# Mutating an antibody Fv against an AraC effector-binding domain

The surface this antibody covers is made of a helical stretch, the strands beside it and several loops, with hydrophobic, polar and charged side chains close together. It belongs to an AraC effector-binding domain-containing protein, and the binder is an Fv, a pair of heavy and light variable domains. Every complex described here is a model, and every outcome is predicted from those models rather than measured.

Target sequence: MNYEIVTLKEKIVVGIGAKTGNNDPDCSKIIGGLWQKFMGDGILESIKNKVNAYCIGLYSDYDDTSYYVTVGCEVTKNGNPELTEKRIVTGQYAVFSVKGDVVKDVADAWEKIWAMPLDRSFSGDFEEYLSNDNGVADINIYIALK

Starting Fv: VH: QVQLQESGPGLVKPSETLSLTCTVSGFSNSFNLWHWVRQAPGKGLEWLGVILVGFFTSYNTPFTSRLTISVDTSKNQFSLKLSSVTAADTAVYYCARREYSGISHWGQGTLVTVSS VL: EIVLTQSPDFQSVTPKEKVTITCRASQSVLDLLHWYQQKPDQSPKLLIKHASTLESGIPSRFSGSGSGTDFTLTINSLEAEDAATYYCQQSYSTLKTFGQGTKLEIK

In silico complex, binder last:
């Protein structure tokens, strides 16, 4: 699986989130519910100061068994104080391009990423959803590096 | 340019299933929420539901037991099925696209008459 | 369910006049209120998104204002081609709703 290394400046992500983990039996339900609420309940439309139209799934605040997942948008500044605010920190990231099904192909990509000898910082990793053309999504997965 | 075209039978018998297909072309690189909206003759617009493929489907409350929206990704089509129809389901049916805000692209509409 | 109530239901108007249509929501929808024009035997056409943002290709005589529960669509110098039915629509709730419509006819 090929990737590029990029340097990012700090990004502000505003949205909704929850704590879960890969061994949480409710993980898929929690993450799926966030996406349904974000896109269906007008939260995406309510966010002020969006940088672009892309949706972000951000994994942050890692501990041994869990992380916080945030579904949101990049913003220039937080205009929604009632929503979750998280930051993608300045640094280097391995970027993986994924085209296909947002469930199966994203899961497959993560499995491959977990098997790779990346020097991960765990400062925050994210999925950037660029488009979803009738079930064929264009996605970038960013893995934070030391 | 995104283009949408409804197709399906113009006449459906009461108690049967109304089935329509929306063929979509000219995709953009943005997210697409695909809607169905209908309009009974001489009446206003009624939202039926929306699908974001791979994420969720939502239906207007009166239709949750009768309405199915689905997608055939191999044909760039999404479909509407409305079961147990009555004369009250006679309407022009529109498929439509929402990218981010407001429903920006509409099909031309297809009249479906529910009659014996 | 968020109910959108438009006023008036019907208005007979003279070309070049200023026309105002209102939409009142049963609860706040922030600025997630959109306006559509529907000419006879045509599909609806998006005019205004997010209460006040003019859609590309829409003439500048159309404008929108408001937030929360009270919204206004204004046509500053009515043209004969503006005879149509106008709908507001909220996207704040998962359950999207339209107003009942306002029909404008030319005198």
């Amino acid at each position: 699986m090929n990737y590029e290394i990029v340097t990012l400046k700090e990004k502000i992500v505003v949205g909704i989130g929850a704590k879960t983990g890969n061994n949480d039996p409710d993980c898929s339900k929690i993450i799926g519910g966030l996406w349904q609420k974000f896109m269906g309940d007008g939260i995406l439309e309510s966010i002020k100061n969006k940088v672009n139209a892309y949706c972000i799934g951000l994994y942050s605040d890692y501990d041994d068994t869990s992380y916080y997942v945030t579904v949101g948008c990049e913003v220039t500044k937080n205009g929604n104080p009632e929503l979750t605010e998280k930051r993608i920190v300045t640094g280097q990231y391995a970027v993986f391009s994924v085209k296909g099904d947002v469930v199966k192909d994203v899961a497959d990509a993560w499995e491959k990423i977990w098997a790779m000898p990346l020097d991960r910082s765990f400062s925050g990793d994210f999925e950037e959803y660029l488009s979803n053309d009738n079930g064929v999504a264009d996605i970038n997965i960013y893995i934070a590096l030391k | 340019q995104v283009q949408l075209q409804e197709s399906g039978p113009g006449l459906v018998k009461p108690s049967e299933t109304l089935s329509l297909t929306c063929t979509v072309s000219g995709f953009s690189n943005s997210f697409n929420l695909w809607h169905w909206v209908r309009q009974a003759p001489g009446k206003g617009l009624e939202w039926l539901g929306v699908i974001l493929v791979g994420f969720f489907t939502s239906y207007n409350t009166p239709f949750t037991s009768r309405l199915t929206i689905s997608v055939d990704t191999s044909k760039n089509q999404f479909s509407l099925k409305l079961s147990s129809v009555t004369a009250a389901d006679t309407a022009v049916y529109y498929c439509a696209r929402r990218e981010y805000s407001g429903i920006s692209h509409w099909g031309q509409g297809t009249l479906v008459t529910v009659s014996s | 369910e968020i109910v959108l109530t438009q006023s008036p239901d019907f208005q007979s108007v003279t070309p070049k006049e200023k026309v105002t249509i209102t939409c009142r929501a049963s609860q706040s929808v922030l600025d997630l209120l959109h306006w559509y024009q529907q000419k006879p035997d045509q599909s609806p056409k998006l005019l205004i998104k997010h209460a006040s943002t003019l859609e590309s290709g829409i003439p500048s005589r159309f404008s929108g204002s408001g937030s929360g529960t009270d919204f206004t669509l204004t046509i500053n110098s009515l043209e004969a081609e503006d005879a149509a039915t106008y709908y507001c629509q909220q996207s704040y709730s998962t359950l999207k709703t339209f107003g009942q419509g306002t029909k404008l006819e030319i005198k």

Numbering runs sequentially along each chain, without an antibody numbering scheme. At the start, the heavy chain's binding loops (CDRs) cover target Trp35, Met39 and Tyr129, while the light chain meets target Asp41 and Lys48. Both chains reach target Glu45. Each mutant is made from the current lead, initially this Fv, and compared with it.

## Heavy Arg98Thr

Heavy Arg98Thr leaves predicted affinity about the same. The CDR-H3 arginine forms a salt bridge with target Glu45, whereas the shorter threonine makes no lasting contact. The bridge may be worth little overall, since pairing charges also means stripping water from them. The current lead keeps its arginine.

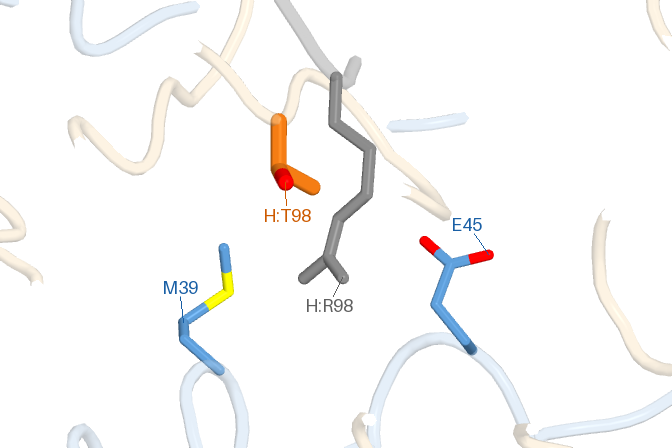
Heavy Arg98Thr near target Met39 and Glu45, with the old side chain in gray, the new one in orange and target residues in blue. The close-ups each come from a single predicted structure, whose polar contacts are dashed; the description keeps to bonds found in a majority of the models.

## Heavy Gly54Ser + Phe56Asn

With heavy Gly54Ser + Phe56Asn, computed binding goes down. In CDR-H2, Gly54 grazes target Val102 and Val103, and Phe56 lies against target Gln36, Met39 and Gly40. The mutant cannot be placed reliably on the target. Losing the ring or crowding the glycine site could each be responsible, and neither mutation is kept.

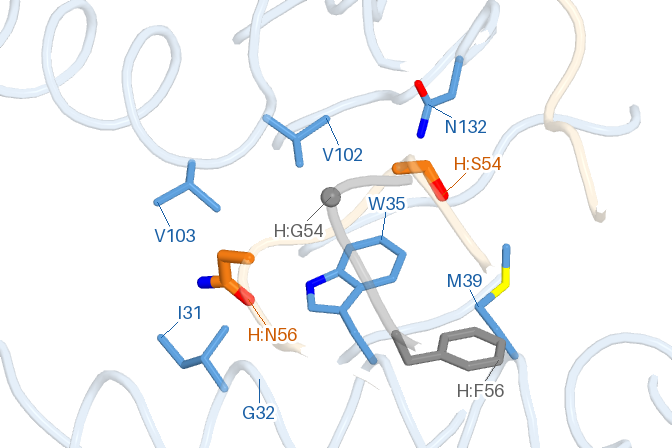
Heavy Gly54Ser + Phe56Asn laid onto the current lead's pose, near target Trp35, Met39, Val102 and Val103.

## Light Leu32Ala

Light Leu32Ala ranks level with the current lead and is not adopted. The CDR-L1 leucine rests against target Glu45, which alanine hardly reaches. New contacts may compensate: light His50 settles against Glu45, light Lys96 forms a salt bridge with target Asp41, and the backbones of heavy Asn32 and target Asn132 share a hydrogen bond.

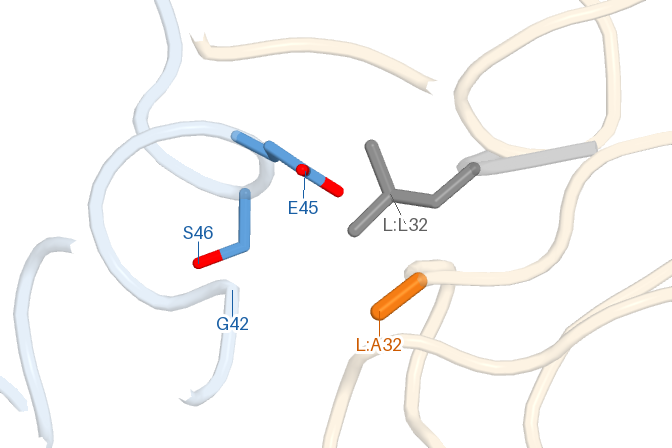
Light Leu32Ala beside target Gly42, Glu45 and Ser46.

## Heavy Phe55Gly + light Thr94Lys

Heavy Phe55Gly + light Thr94Lys is expected to reduce affinity. Glycine removes a CDR-H2 ring that sits against target Trp35, Val102 and Tyr129, while lysine replaces a CDR-L3 hydroxyl that hydrogen-bonds to target Asp41. Either loss could matter, and the mutant's binding geometry is too uncertain to tell us more. The current lead stands.

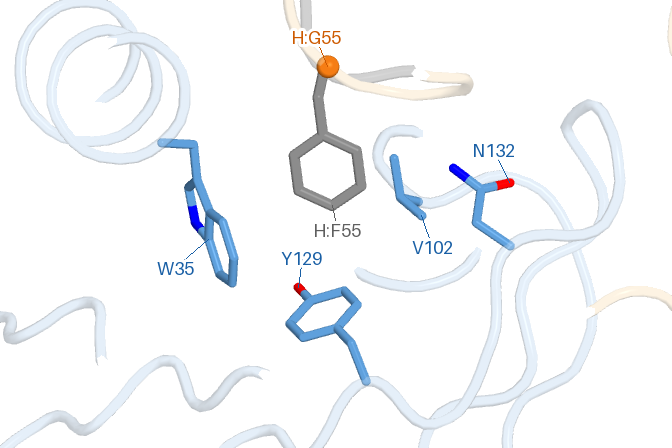
Heavy Phe55Gly laid onto the current lead's pose, among target Trp35, Val102, Tyr129 and Asn132.

## Heavy Leu33Asn

The modelled interaction gets weaker with heavy Leu33Asn. This CDR-H1 leucine only brushes target Met39, yet the mutant has no dependable placement. So light a contact does not explain the result, although a short polar amide may suit the space beside methionine poorly. The mutation is dropped.

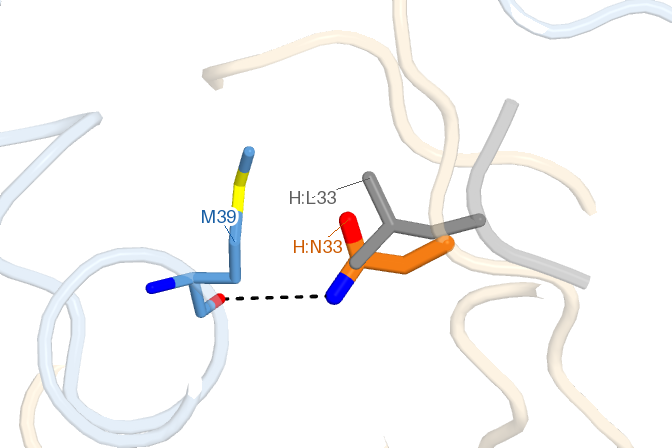
Heavy Leu33Asn next to target Met39.

## Heavy Leu33Lys

Heavy Leu33Lys ranks higher and becomes the current lead. Like leucine, lysine makes only marginal contact with target Met39. The differences lie elsewhere: heavy Phe55 gains packing against Met39, and heavy Tyr100 loses its contact with target Leu44. Lysine's long hydrocarbon stem may fill space that asparagine cannot, but the contacts offer no clear cause.

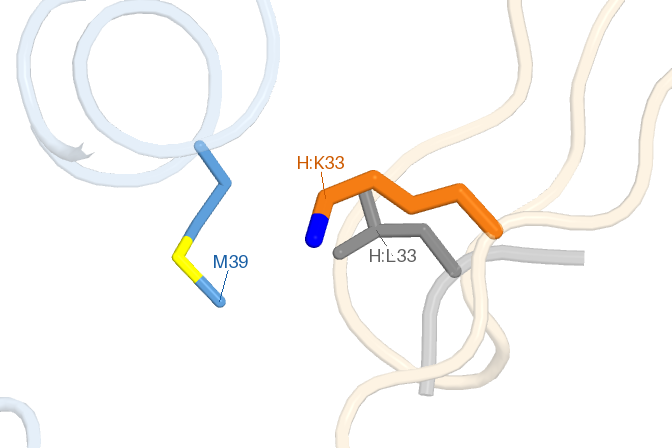
Heavy Leu33Lys next to target Met39.

## Light Ser93Thr

Computed binding goes up with light Ser93Thr, which joins heavy Lys33 in the current lead. Serine and threonine both just skim target Gly40 and Asp41, but the neighbouring light Thr94 gains a hydrogen bond to the Asp41 backbone. The branched threonine may steady CDR-L3 in a shape that helps its neighbour bond.

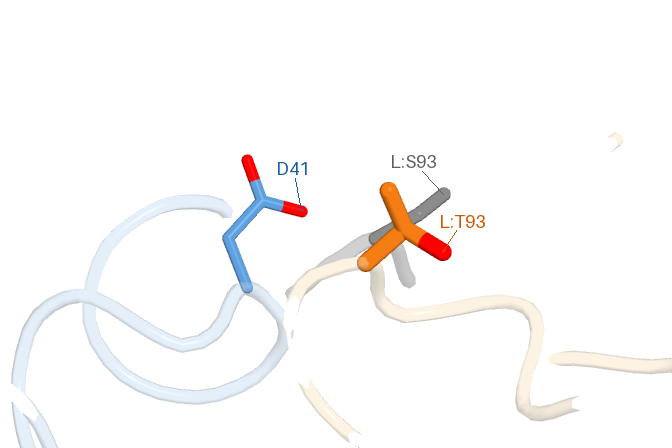
Light Ser93Thr near target Asp41.

## Heavy Tyr100Phe + light Lys96Phe

Heavy Tyr100Phe + light Lys96Phe ranks far lower and is set aside. Heavy Tyr100 only grazes target Glu45, and its replacement gains packing against target Leu44 and Ala53. Light Phe96, however, loses lysine's hydrogen bond to the target Gly40 backbone and finds no stable contact, while light Thr94 loses its bond to the target Asp41 backbone. These polar losses plausibly outweigh the new packing, though neither mutation is tested alone.

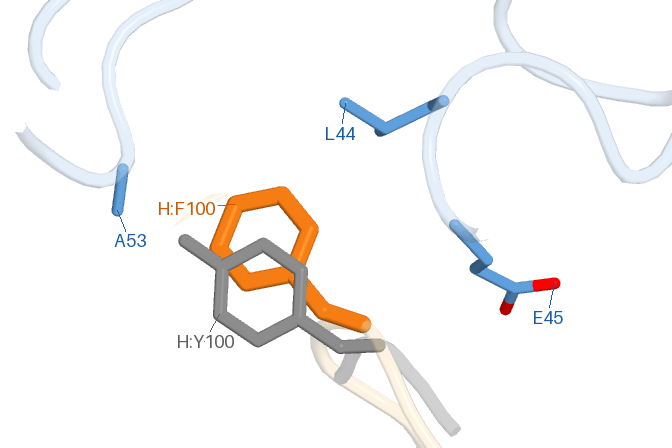
Heavy Tyr100Phe with target Leu44, Glu45 and Ala53.

## Heavy Phe31Tyr

Heavy Phe31Tyr is expected to reduce affinity sharply. The CDR-H1 ring nestles among target Met39, Tyr129, Leu130, Ser131 and Asn132, and the tyrosine version yields no trustworthy complex. Tyrosine adds only a hydroxyl, but a closely fitted site may offer that group neither room nor a bonding partner. Phenylalanine stays.

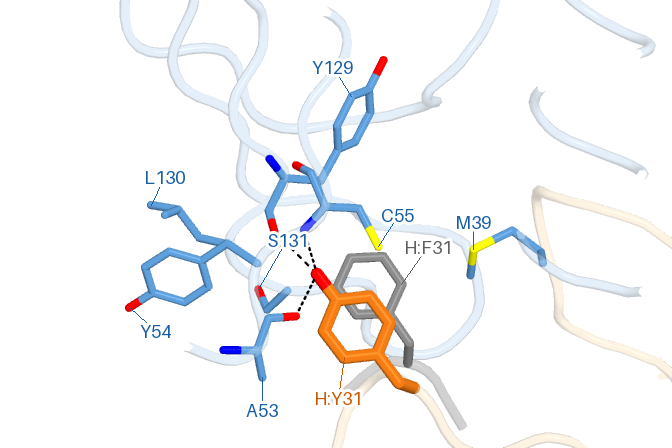
Heavy Phe31Tyr among target Met39, Cys55, Tyr129, Leu130 and Ser131.

## Heavy Lys33Thr + Phe56Trp

With heavy Lys33Thr + Phe56Trp, the modelled interaction gets much weaker. In the current lead, heavy Lys33 lightly touches target Met39 and Leu44, and heavy Phe56 covers target Met39 and Gly40. The mutant's contacts cannot be assigned with confidence. It gives up a previously favorable lysine and adds a ring that may be too bulky, so either mutation could contribute. Both are discarded.

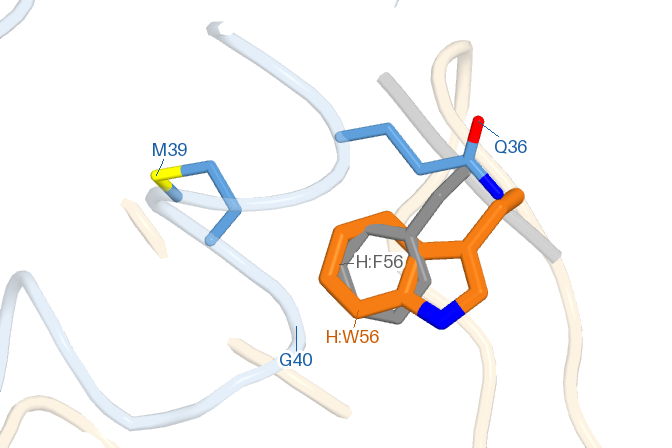
Heavy Phe56Trp beside target Gln36, Met39 and Gly40.

## Light Asp31Gly

Light Asp31Gly sends computed binding steeply down. The CDR-L1 aspartate forms a salt bridge with target Lys48, and without it the Fv finds no well-defined position. Glycine both removes the charge and frees the backbone, so a looser loop may be part of the cost. Aspartate is retained.

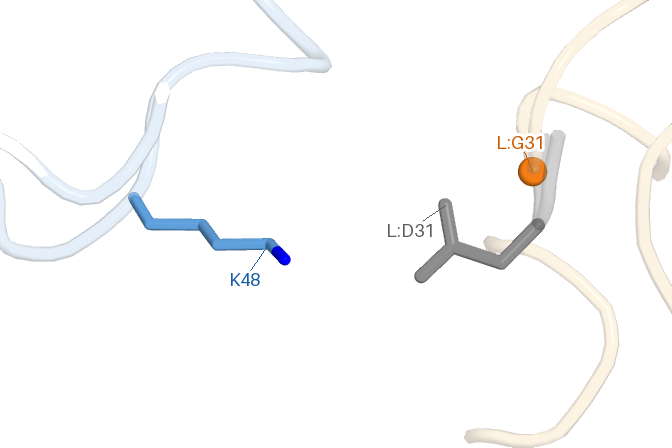
Light Asp31Gly opposite target Lys48.

## Heavy Asn29Leu + Arg98Tyr

Heavy Asn29Leu + Arg98Tyr ranks far below the current lead and is not kept. Heavy Asn29 lies against target Ser131 and heavy Arg98 pairs with target Glu45, but where their replacements sit is uncertain. Because threonine is tolerated at heavy 98 in the starting Fv, losing the salt bridge seems an insufficient explanation. Tyrosine's bulk or a disturbed CDR-H1 could be the cause.

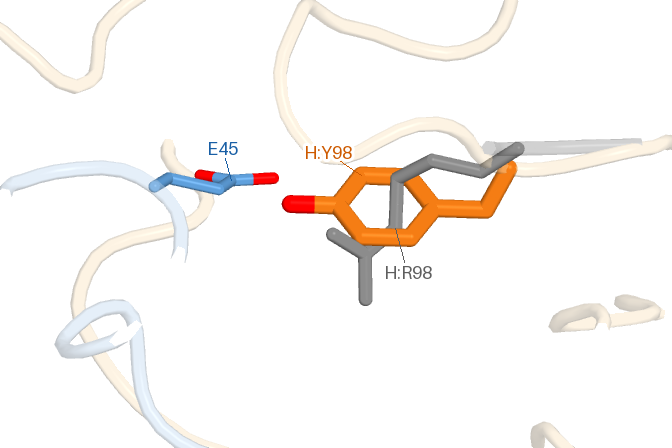
Heavy Arg98Tyr laid onto the current lead's pose, near target Glu45.

## Light Ser91Asp

Predicted affinity holds steady with light Ser91Asp. The CDR-L3 serine hydrogen-bonds to target Glu45. Aspartate instead puts a negative charge near that glutamate, while its backbone bonds to the backbone of target Gly42. The new bond may offset the repulsion, and the current lead is unchanged.

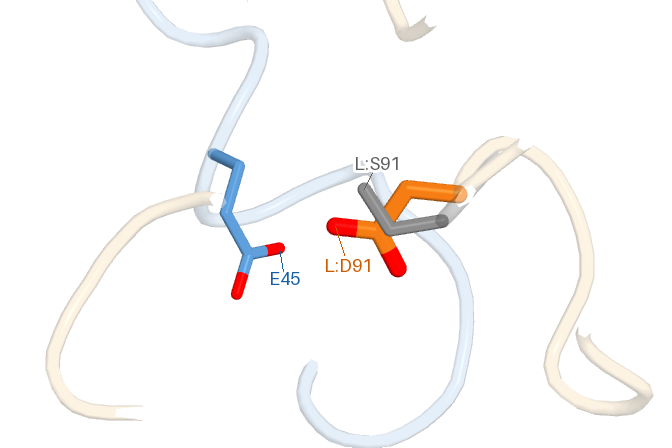
Light Ser91Asp beside target Glu45.

## Heavy Ser30Val

For heavy Ser30Val, the modelled interaction gets far weaker. The serine makes only glancing contact with target Ser131 and Asn132, and the mutant cannot be positioned convincingly. These contacts do not account for so large a drop. Perhaps branched valine distorts CDR-H1 next to the closely fitted heavy Phe31. Serine remains.

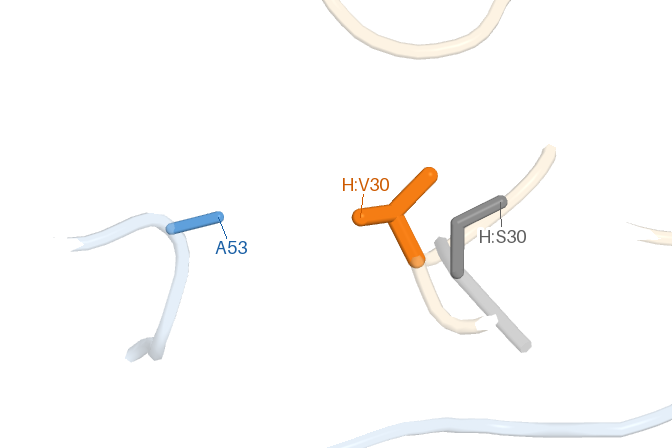
Heavy Ser30Val with target Ala53.

## Light Asp31Glu + Tyr92Leu

Light Asp31Glu + Tyr92Leu makes little difference to computed binding and is not carried forward. Light Glu31 scarcely reaches target Lys48, while light Leu92 preserves tyrosine's backbone-to-backbone hydrogen bond with target Gly42. Elsewhere, heavy Asn29 gains contact with target Asp133, and light His50 leaves target Glu45. Set beside the glycine mutant, this suggests that charge or loop shape at light 31 matters more than an exact salt bridge.

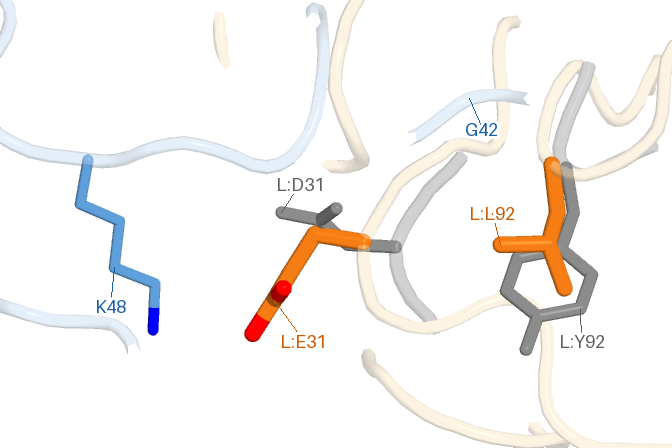
Light Asp31Glu + Tyr92Leu with target Gly42 and Lys48.

## Heavy Arg98Gln + Tyr100Leu

Heavy Arg98Gln + Tyr100Leu is expected to enhance affinity greatly, and both mutations enter the current lead. Glutamine replaces the salt bridge to target Glu45 with a hydrogen bond. Leucine fits against target Leu44 and Glu45, where tyrosine only brushes the latter. In addition, heavy Ser101 gains a hydrogen bond to Glu45, and heavy Lys33 gains one to the target Met39 backbone. Smaller side chains may let CDR-H3 seat more closely on the helix, but the credit belongs to the pair.

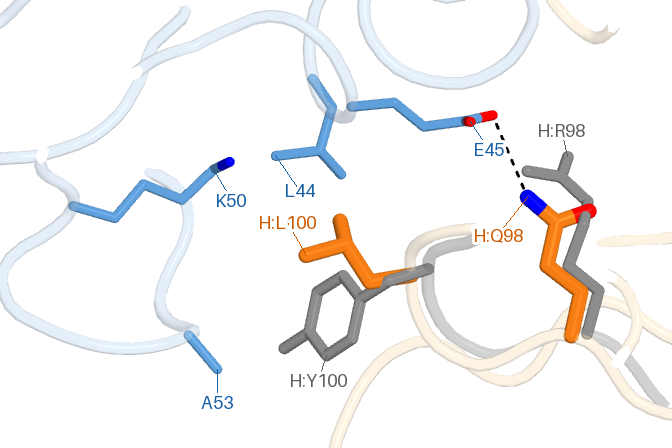
Heavy Arg98Gln + Tyr100Leu with target Leu44, Glu45, Lys50 and Ala53.

## Heavy Phe56Asn

On its own, heavy Phe56Asn ranks lower. Asparagine trades the ring's packing against target Met39 and Gly40 for a hydrogen bond to the target Gln36 backbone. Light Thr94 loses both its packing and its hydrogen bond at Gly40, and heavy Ser101 replaces heavy Leu100 in packing against target Glu45. The new bond apparently cannot make up for the ring's broad surface, so phenylalanine is kept.

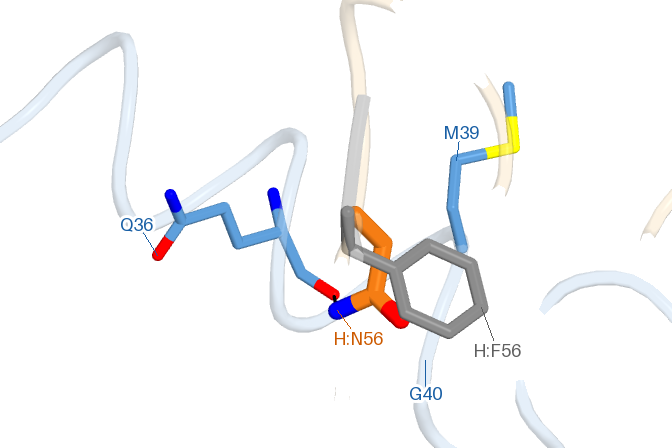
Heavy Phe56Asn beside target Gln36, Met39 and Gly40.

## The resulting Fv

The best design carries heavy Leu33Lys + Arg98Gln + Tyr100Leu and light Ser93Thr, and its predicted binding ranks far above that of the start.

Final Fv: VH: QVQLQESGPGLVKPSETLSLTCTVSGFSNSFNKWHWVRQAPGKGLEWLGVILVGFFTSYNTPFTSRLTISVDTSKNQFSLKLSSVTAADTAVYYCARQELSGISHWGQGTLVTVSS VL: EIVLTQSPDFQSVTPKEKVTITCRASQSVLDLLHWYQQKPDQSPKLLIKHASTLESGIPSRFSGSGSGTDFTLTINSLEAEDAATYYCQQSYTTLKTFGQGTKLEIK

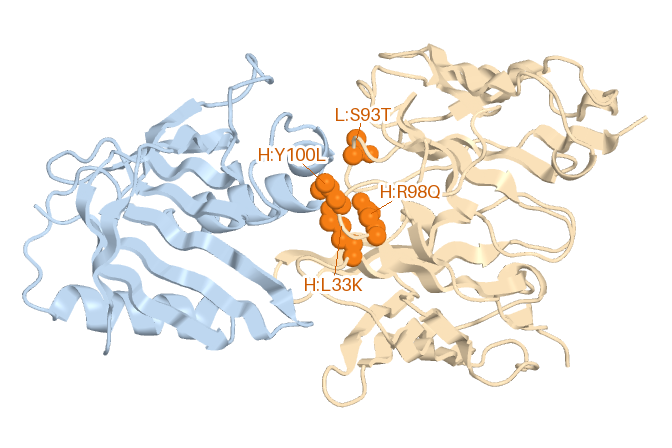
The whole final complex, with the target in pale blue, the binder in pale orange and side chains that differ from the start as orange spheres.

## What this target wants from a binder

Around target Met39 and the neighbouring Trp35 and Tyr129, the predictions favor phenylalanines at heavy 31, 55 and 56. Single mutations support this at 31 and 56, while the evidence at 55 comes from a double mutant. At heavy 33, lysine is preferred to leucine or asparagine, and in the final model it reaches the target backbone.

At target Leu44 and Glu45, the favored arrangement combines a compact hydrophobic side chain, heavy Leu100, with neutral hydrogen-bond donors: heavy Gln98, heavy Ser101 and light Ser91. A salt bridge to Glu45 appears unnecessary. The models also favor an acidic residue at light 31 facing target Lys48, and polar light Thr94 and Lys96 at target Gly40 and Asp41, with threonine alongside at light 93.

The predictions argue against a ring hydroxyl at heavy 31, valine at heavy 30, asparagine at heavy 33 or 56, and glycine at light 31. Less certainly, because they appear only in pairs, they disfavor tryptophan at heavy 56, tyrosine at heavy 98 and phenylalanine at light 96. Loop residues that hardly meet the target also deserve care, since changing them moves computed binding in both directions.